An exposed tyrosine, with an arginine and a lysine beside it on the same helix, marked this site on a helix-turn-helix transcriptional regulator from the Rhizobium/Agrobacterium group. The binder was a 77-residue helical miniprotein. All the structures and outcomes described here were computed, and none was checked at the bench.

Target sequence: MDLKEVMAINLRRVRHDKQMTQEELAHRAGLSVRYIGKIEQGHVSASVTVLGQISHALGVEPAELVTRAVR

Starting binder: SNFSEEFLEDIRELKARARETMRMHRRREISAREAYQKLHNVEQEAIAAGSEELARVVRRLMRIIGRAVAEEMREEQ

Predicted structure:
């Protein structure tokens, strides 16, 4: 699973756990809701800067968004 | 055509965000660092929307703002 897919899965999970809509996350991160949606579909290779903005908006460390689940 | 209404609206909104960012910086409503971050977001969204031309324009604006970021760093002692 590539990191775009890892980030997509983790972003959906963390955002849902924080009870935050895509619109709220986009607003806090300074991004469009369409762009957030593309990330959550695994269609975007987000920059380190964008990763930082999204993790800050969610109140989590960037690592939480790009770490593969341990199985 | 390859220029759907969705694509054209995305480009219009991204251009407006870039223009607003430059205006806010000129008016000192945001720092150069903040302006650079906002432009980076616009550039990344332009790439994702499929407009490399807009991304290139925005990168040029980022170079202009980048000189202002360097100036702000020198003024911080």
């Amino acid at each position: 699973m590539d990191l775009k897919e890892v980030m997509a899965i983790n972003l959906r999970r963390v955002r849902h756990d924080k009870q935050m809509t895509q619109e709220e996350l986009a607003h806090r991160a300074g991004l469009s809701v369409r762009y957030i949606g593309k990330i959550e579909q695994g269609h975007v290779s987000a920059s380190v800067t964008v990763l930082g903005q999204i993790s800050h908006a969610l109140g989590v460390e960037p690592a939480e968004l790009v770490t593969r689940a341990v199985r | 055509s390859n220029f759907s209404e969705e694509f054209l609206e995305d480009i219009r909104e991204l251009k407006a965000r870039a223009r607003e960012t430059m205006r806010m910086h000129r008016r000192r409503e945001i720092s150069a660092r903040e302006a650079y971050q906002k432009l980076h977001n616009v550039e990344q969204e332009a790439i994702a929307a499929g407009s490399e031309e807009l991304a290139r324009v925005v990168r040029r604006l980022m170079r202009i703002i980048g000189r202002a970021v360097a100036e702000e760093m020198r003024e911080e002692q």

The binder's second helix made most of the starting contacts. H40 hydrogen bonded to target S47 and rested against T49. N41 lay against target L31 and hydrogen bonded to Q53 and the backbone of A29 and G30, while Q44 touched target V50. E45 sat against target L31 and the tyrosine, Y35, and hydrogen bonded to both the backbone and side chain of S32. A48 also met Y35, with a backbone hydrogen bond to target K38. From the first helix, E6 and D10 formed salt bridges with target R34, and R17 hydrogen bonded to the backbone of target G30.

Each candidate was built on the best design so far, which I'll call the template, and was compared with it.

The first candidate, D to E at position 10, rendered the binder stickier toward the target in the prediction. The aspartate had paired with target R34. The glutamate, one methylene longer, still leaned on R34 but formed its salt bridge with target K38, and binder E13 picked up a bridge to R34. Engaging both basic residues probably outweighed the losses, which were the packing of E6 against R34 and the hydrogen bonds from N41 to target A29 and from A48 to K38. This candidate became the template.

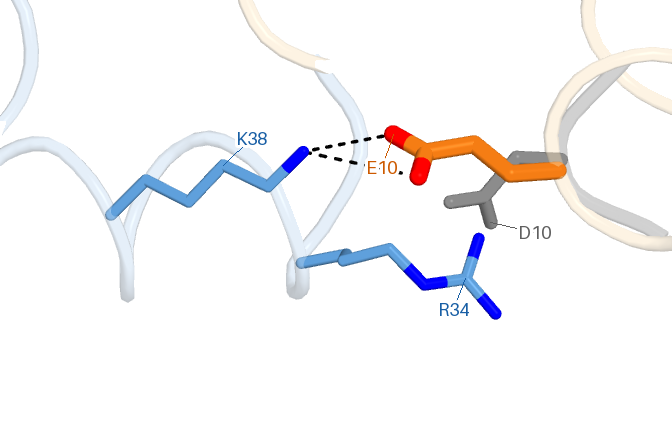
D to E at position 10 beside target R34 and K38, with the old side chain in gray, the new one in orange and target residues in blue. Each close-up shows one of several predicted models, with close polar atoms joined by dashes; the discussion ignores those that don't recur across predictions.

With Q to M at position 44, predicted affinity went down. Methionine lay against target V50 just as glutamine had, so the contacts alone did not explain the drop. The polar amide may have suited these surroundings better than a thioether of similar reach. Q44 stayed.

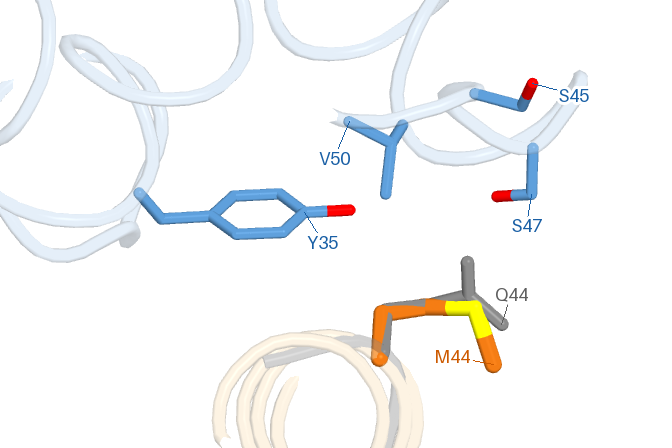
Q to M at position 44, with target Y35, S45, S47 and V50.

When E to Q at position 10 and E to L at position 45 were applied together, binding was expected to fall sharply. No reliable bound arrangement emerged. The first mutation removed the charge that had paired with target K38, and the second removed the carboxylate that had hydrogen bonded to target S32. Either loss could have mattered, and neither mutation was kept.

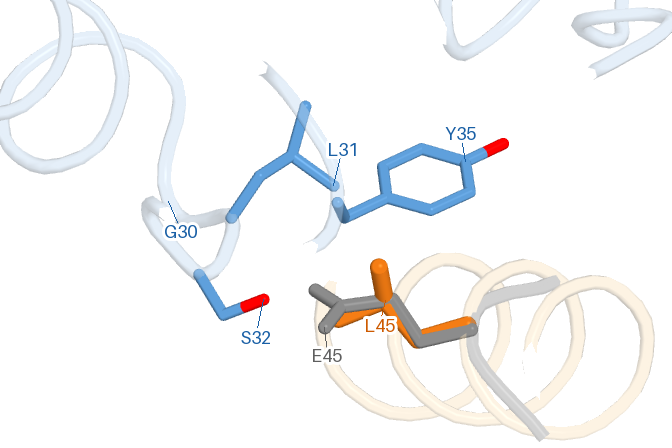
E to L at position 45, laid onto the template's pose, with target G30, L31, S32 and Y35.

H to S at position 40 left the modelled binder far less sticky. Histidine had hydrogen bonded to target S47 while resting on T49, whereas the serine candidate could not be placed with confidence. Serine can form hydrogen bonds too, but it was probably too short to span the gap and had no ring to lay against T49. The template kept H40.

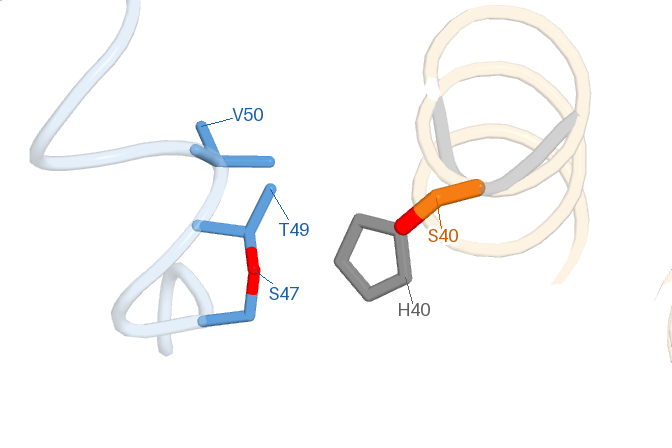
H to S at position 40, laid onto the template's pose, with target S47, T49 and V50.

For N to M at position 2 together with Y to R at position 36, the affinity prediction pointed up. Position 2 sat in a loop at the binder's N terminus and position 36 in its second helix. Neither touched the target consistently before or after, so the contacts offered no explanation, and the gain could not be assigned to either mutation. Both went into the template.

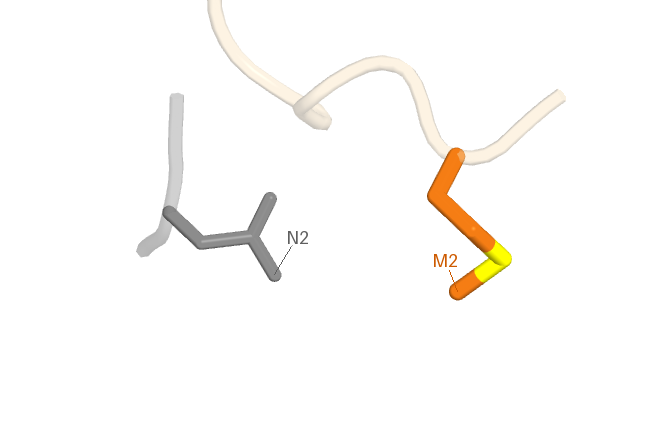
N to M at position 2, with the old binder laid onto the new pose and no target residue close enough to draw.

Once Q to L at position 37 was applied, computed binding went up. In the template, this second-helix glutamine had rested against target Q53 and hydrogen bonded to it. Leucine gave up that bond and only grazed target T49 and Q53, so the contacts did not account for the improvement. Leucine's strong preference for helices may have helped, and an exposed hydrogen bond is often worth little because water competes for it. L37 was carried forward.

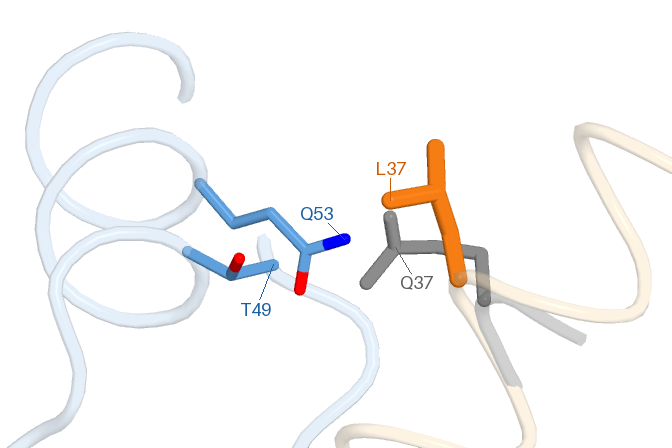
Q to L at position 37, with target T49 and Q53.

R to Y at position 17, combined with E to Q at position 45, made the binder much less sticky in the model. The tyrosine merely brushed target G30, where arginine had hydrogen bonded to the backbone. Q45 kept its hydrogen bonds to target S32 and its contact with L31 and Y35, although it lacked the charge and no longer packed against S32. The cost could have come from either position, and the template was unchanged.

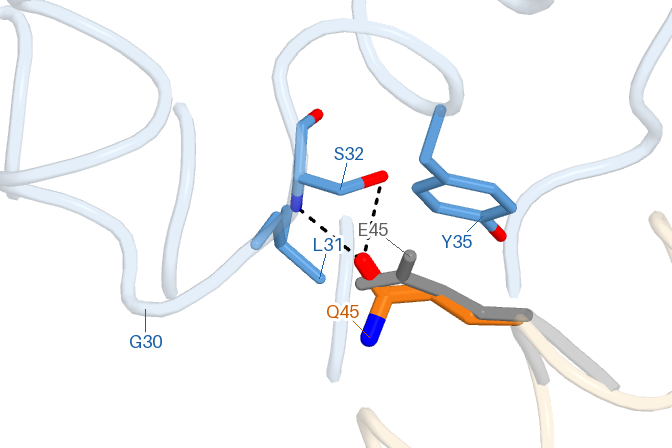
E to Q at position 45, with target G30, L31, S32 and Y35.

E to K at position 45 sent predicted affinity far down, and the candidate had no trustworthy pose. Glutamate had tucked against target L31, S32 and Y35, where a backbone NH and a serine hydroxyl offered a natural home for a carboxylate. Lysine's ammonium group cannot accept hydrogen bonds, and its positive charge was probably unwelcome near target R34 and K38. E45 was retained.

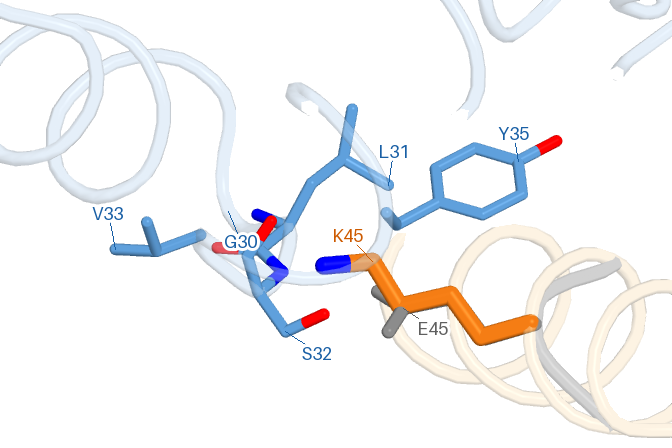
E to K at position 45, laid onto the template's pose, with target G30, L31, S32, V33 and Y35.

With Q to L at position 44 in place, binding was predicted to drop steeply. Glutamine's contact with target V50 gave way to an uncertain placement of the whole binder. A neighboring valine can make a position look hydrophobic, but leucine, like methionine, lacked the amide, and its branched shape may have fitted poorly as well. The mutation was dropped.

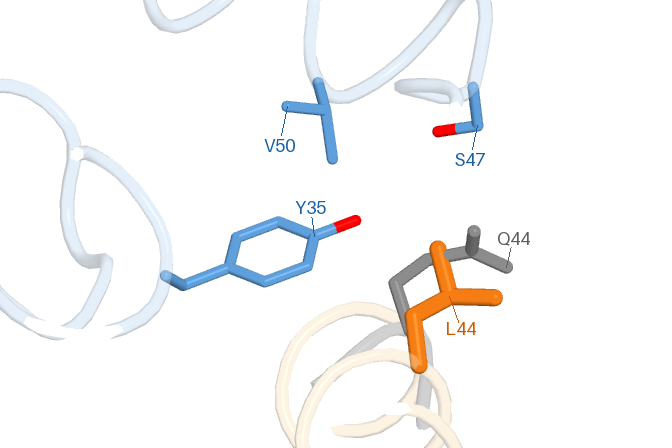
Q to L at position 44, with target Y35, S47 and V50.

Q to E at position 44 rendered the binder far less sticky by prediction. Yet glutamate kept the contact with target V50 and added packing and hydrogen bonds to Y35 and S47. One plausible reading is that stripping water from a charged group, with no salt bridge in return, cost more than those bonds repaid. A richer set of contacts did not mean a better design, and Q44 remained.

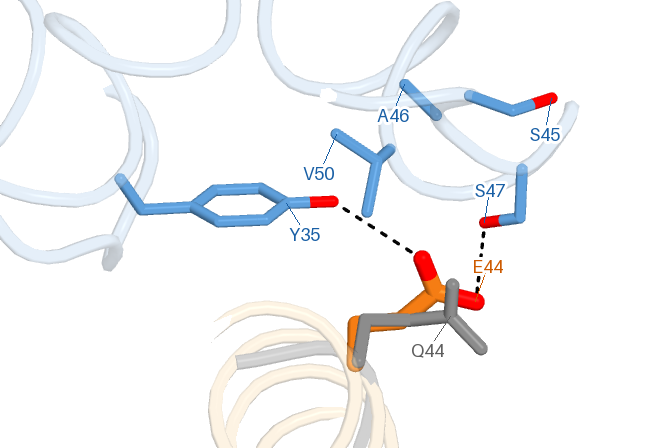
Q to E at position 44, with target Y35, S45, A46, S47 and V50.

For E to Q at position 45 alone, the affinity estimate came out far lower. This time the model found no dependable pose to replace glutamate's hold on target S32. Glutamine has nearly the same shape, which suggested that the charged carboxylate itself mattered. The result also showed that this mutation could do heavy damage without the tyrosine at position 17 that had accompanied it earlier. It was not kept.

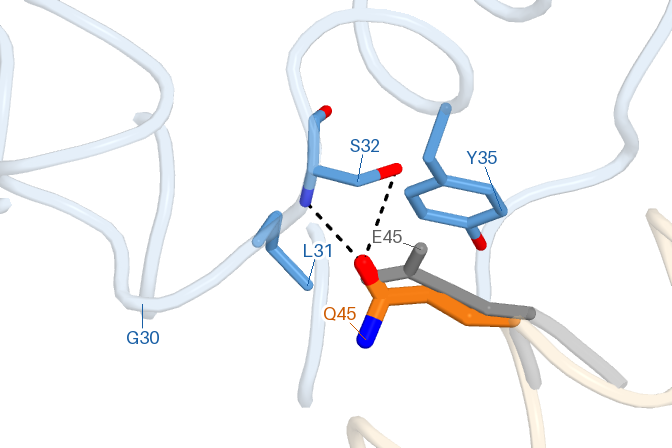
E to Q at position 45 as a single mutation, with target G30, L31, S32 and Y35.

When Q to N at position 44 and A to W at position 49 were introduced, modelled binding fell a long way. Q44 had met target V50 and A49 had only skimmed target K38, but the new candidate's position on the target was unresolved. Asparagine may have held its amide too far back, or tryptophan may have crowded the interface. The two effects could not be separated, and both mutations were discarded.

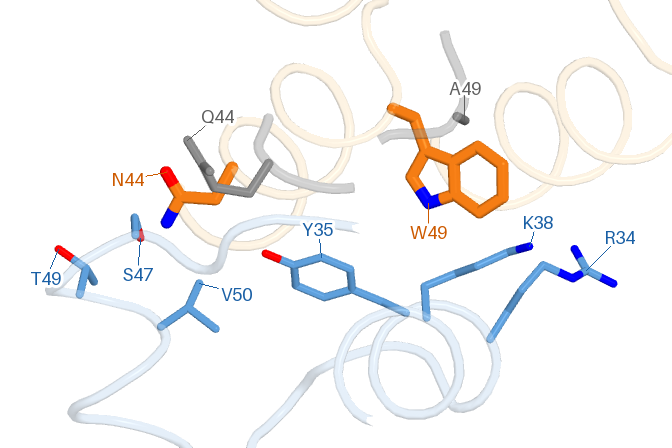
Q to N at position 44 and A to W at position 49, with target R34, Y35, K38, S47, T49 and V50.

Q to V at position 44 was predicted to make the binder much less sticky. Valine lost the contact with target V50 and settled against Y35 instead. It was probably too short to fill glutamine's place, had no polar tip, and brought a beta branch that helices tend to dislike. The template stood.

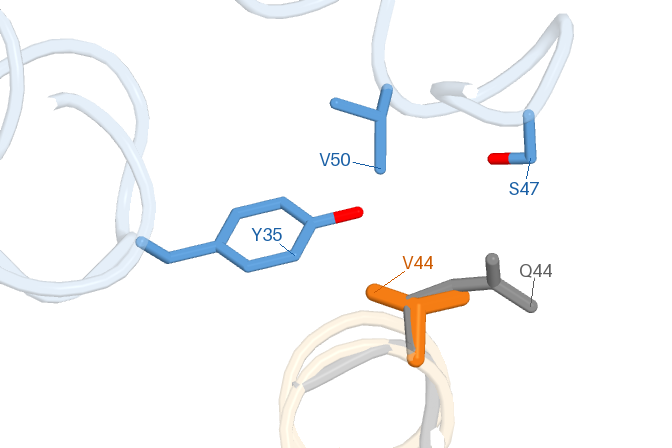
Q to V at position 44, with target Y35, S47 and V50.

With Q to H at position 44, computed affinity was sharply down. Histidine made only glancing contact with target Y35 and S47 and no longer rested on V50. Polarity alone was evidently insufficient. Taken together, the substitutions here suggested a need for glutamine's combination of reach, flexibility and a neutral amide, so it stayed.

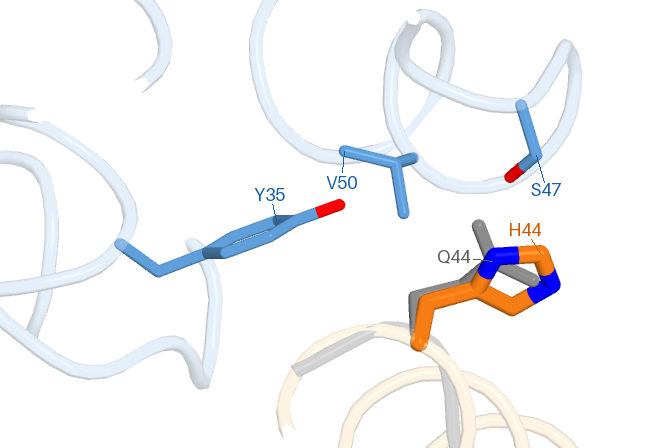
Q to H at position 44, with target Y35, S47 and V50.

After H to F at position 40 and N to A at position 41 were applied, binding was expected to weaken greatly. The model could not settle on a bound arrangement. Phenylalanine kept a ring but could not make histidine's hydrogen bond to target S47, while alanine could not make asparagine's bonds to target G30 and Q53. Losing these polar contacts was the likely cause, though the share of each mutation was unknown. Neither was adopted.

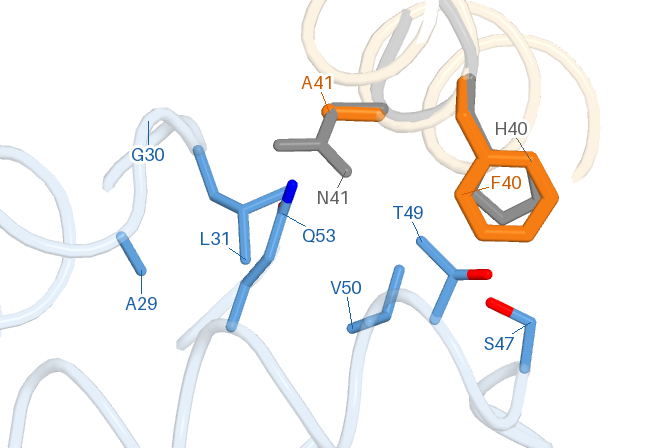
H to F at position 40 and N to A at position 41, laid onto the template's pose, with target A29, G30, L31, S47, T49, V50 and Q53.

E to Q at position 13 left the binder far less sticky in the calculation. This first-helix glutamate had formed a salt bridge with target R34, whereas glutamine made no lasting contact with the target. Since the size hardly changed, the lost charge was the probable reason, and E13 was kept.

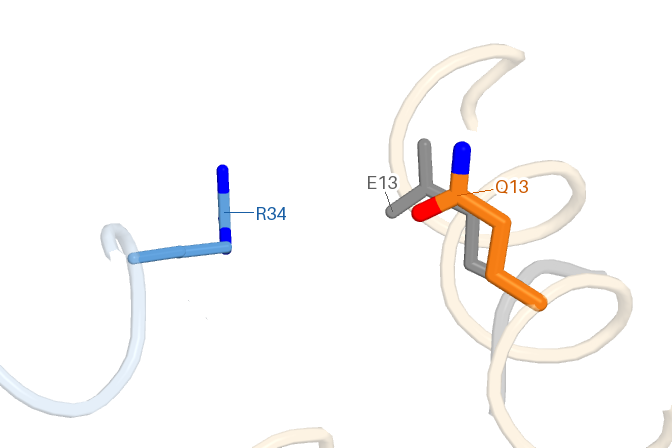
E to Q at position 13, with target R34.

The best design overall carried N to M at position 2, D to E at position 10, Y to R at position 36 and Q to L at position 37. It was predicted to bind far better than the starting binder, and its interface was modelled with confidence.

Final binder: SMFSEEFLEEIRELKARARETMRMHRRREISAREARLKLHNVEQEAIAAGSEELARVVRRLMRIIGRAVAEEMREEQ

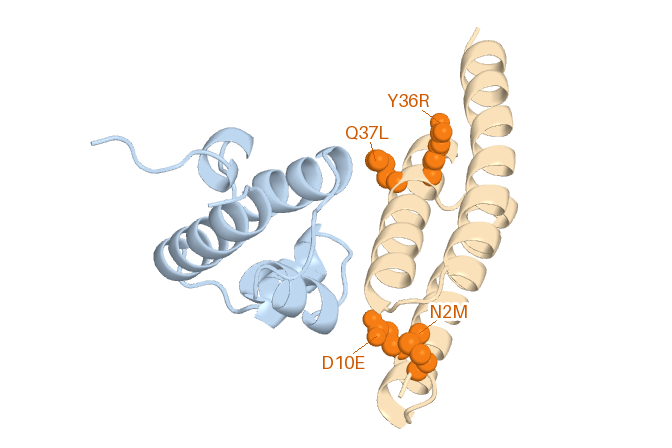
The whole final complex, with the target in pale blue, the binder in pale orange and the side chains that differ from the start as orange spheres.

For this target, the predictions favored glutamates at binder positions 10 and 13 to meet target K38 and R34. On the second helix they favored a carboxylate at 45 for target S32, a neutral glutamine at 44 beside target V50, and a histidine at 40 to reach target S47 and T49. Binder R17 and N41 supplied hydrogen bonds to the backbone of target G30, and the small A48 lay against target Y35, although none of these three was changed on its own. Leucine was preferred at 37, on the rim, and M2 with R36 helped as a pair for reasons the contacts did not reveal.

The changes to avoid, according to the predictions, were neutralizing E13 or E45, reversing the charge at 45, shortening H40, removing the hydrogen bonding groups at 40 and 41 together, and trading Q44 for a hydrophobic, acidic or ring-bearing side chain.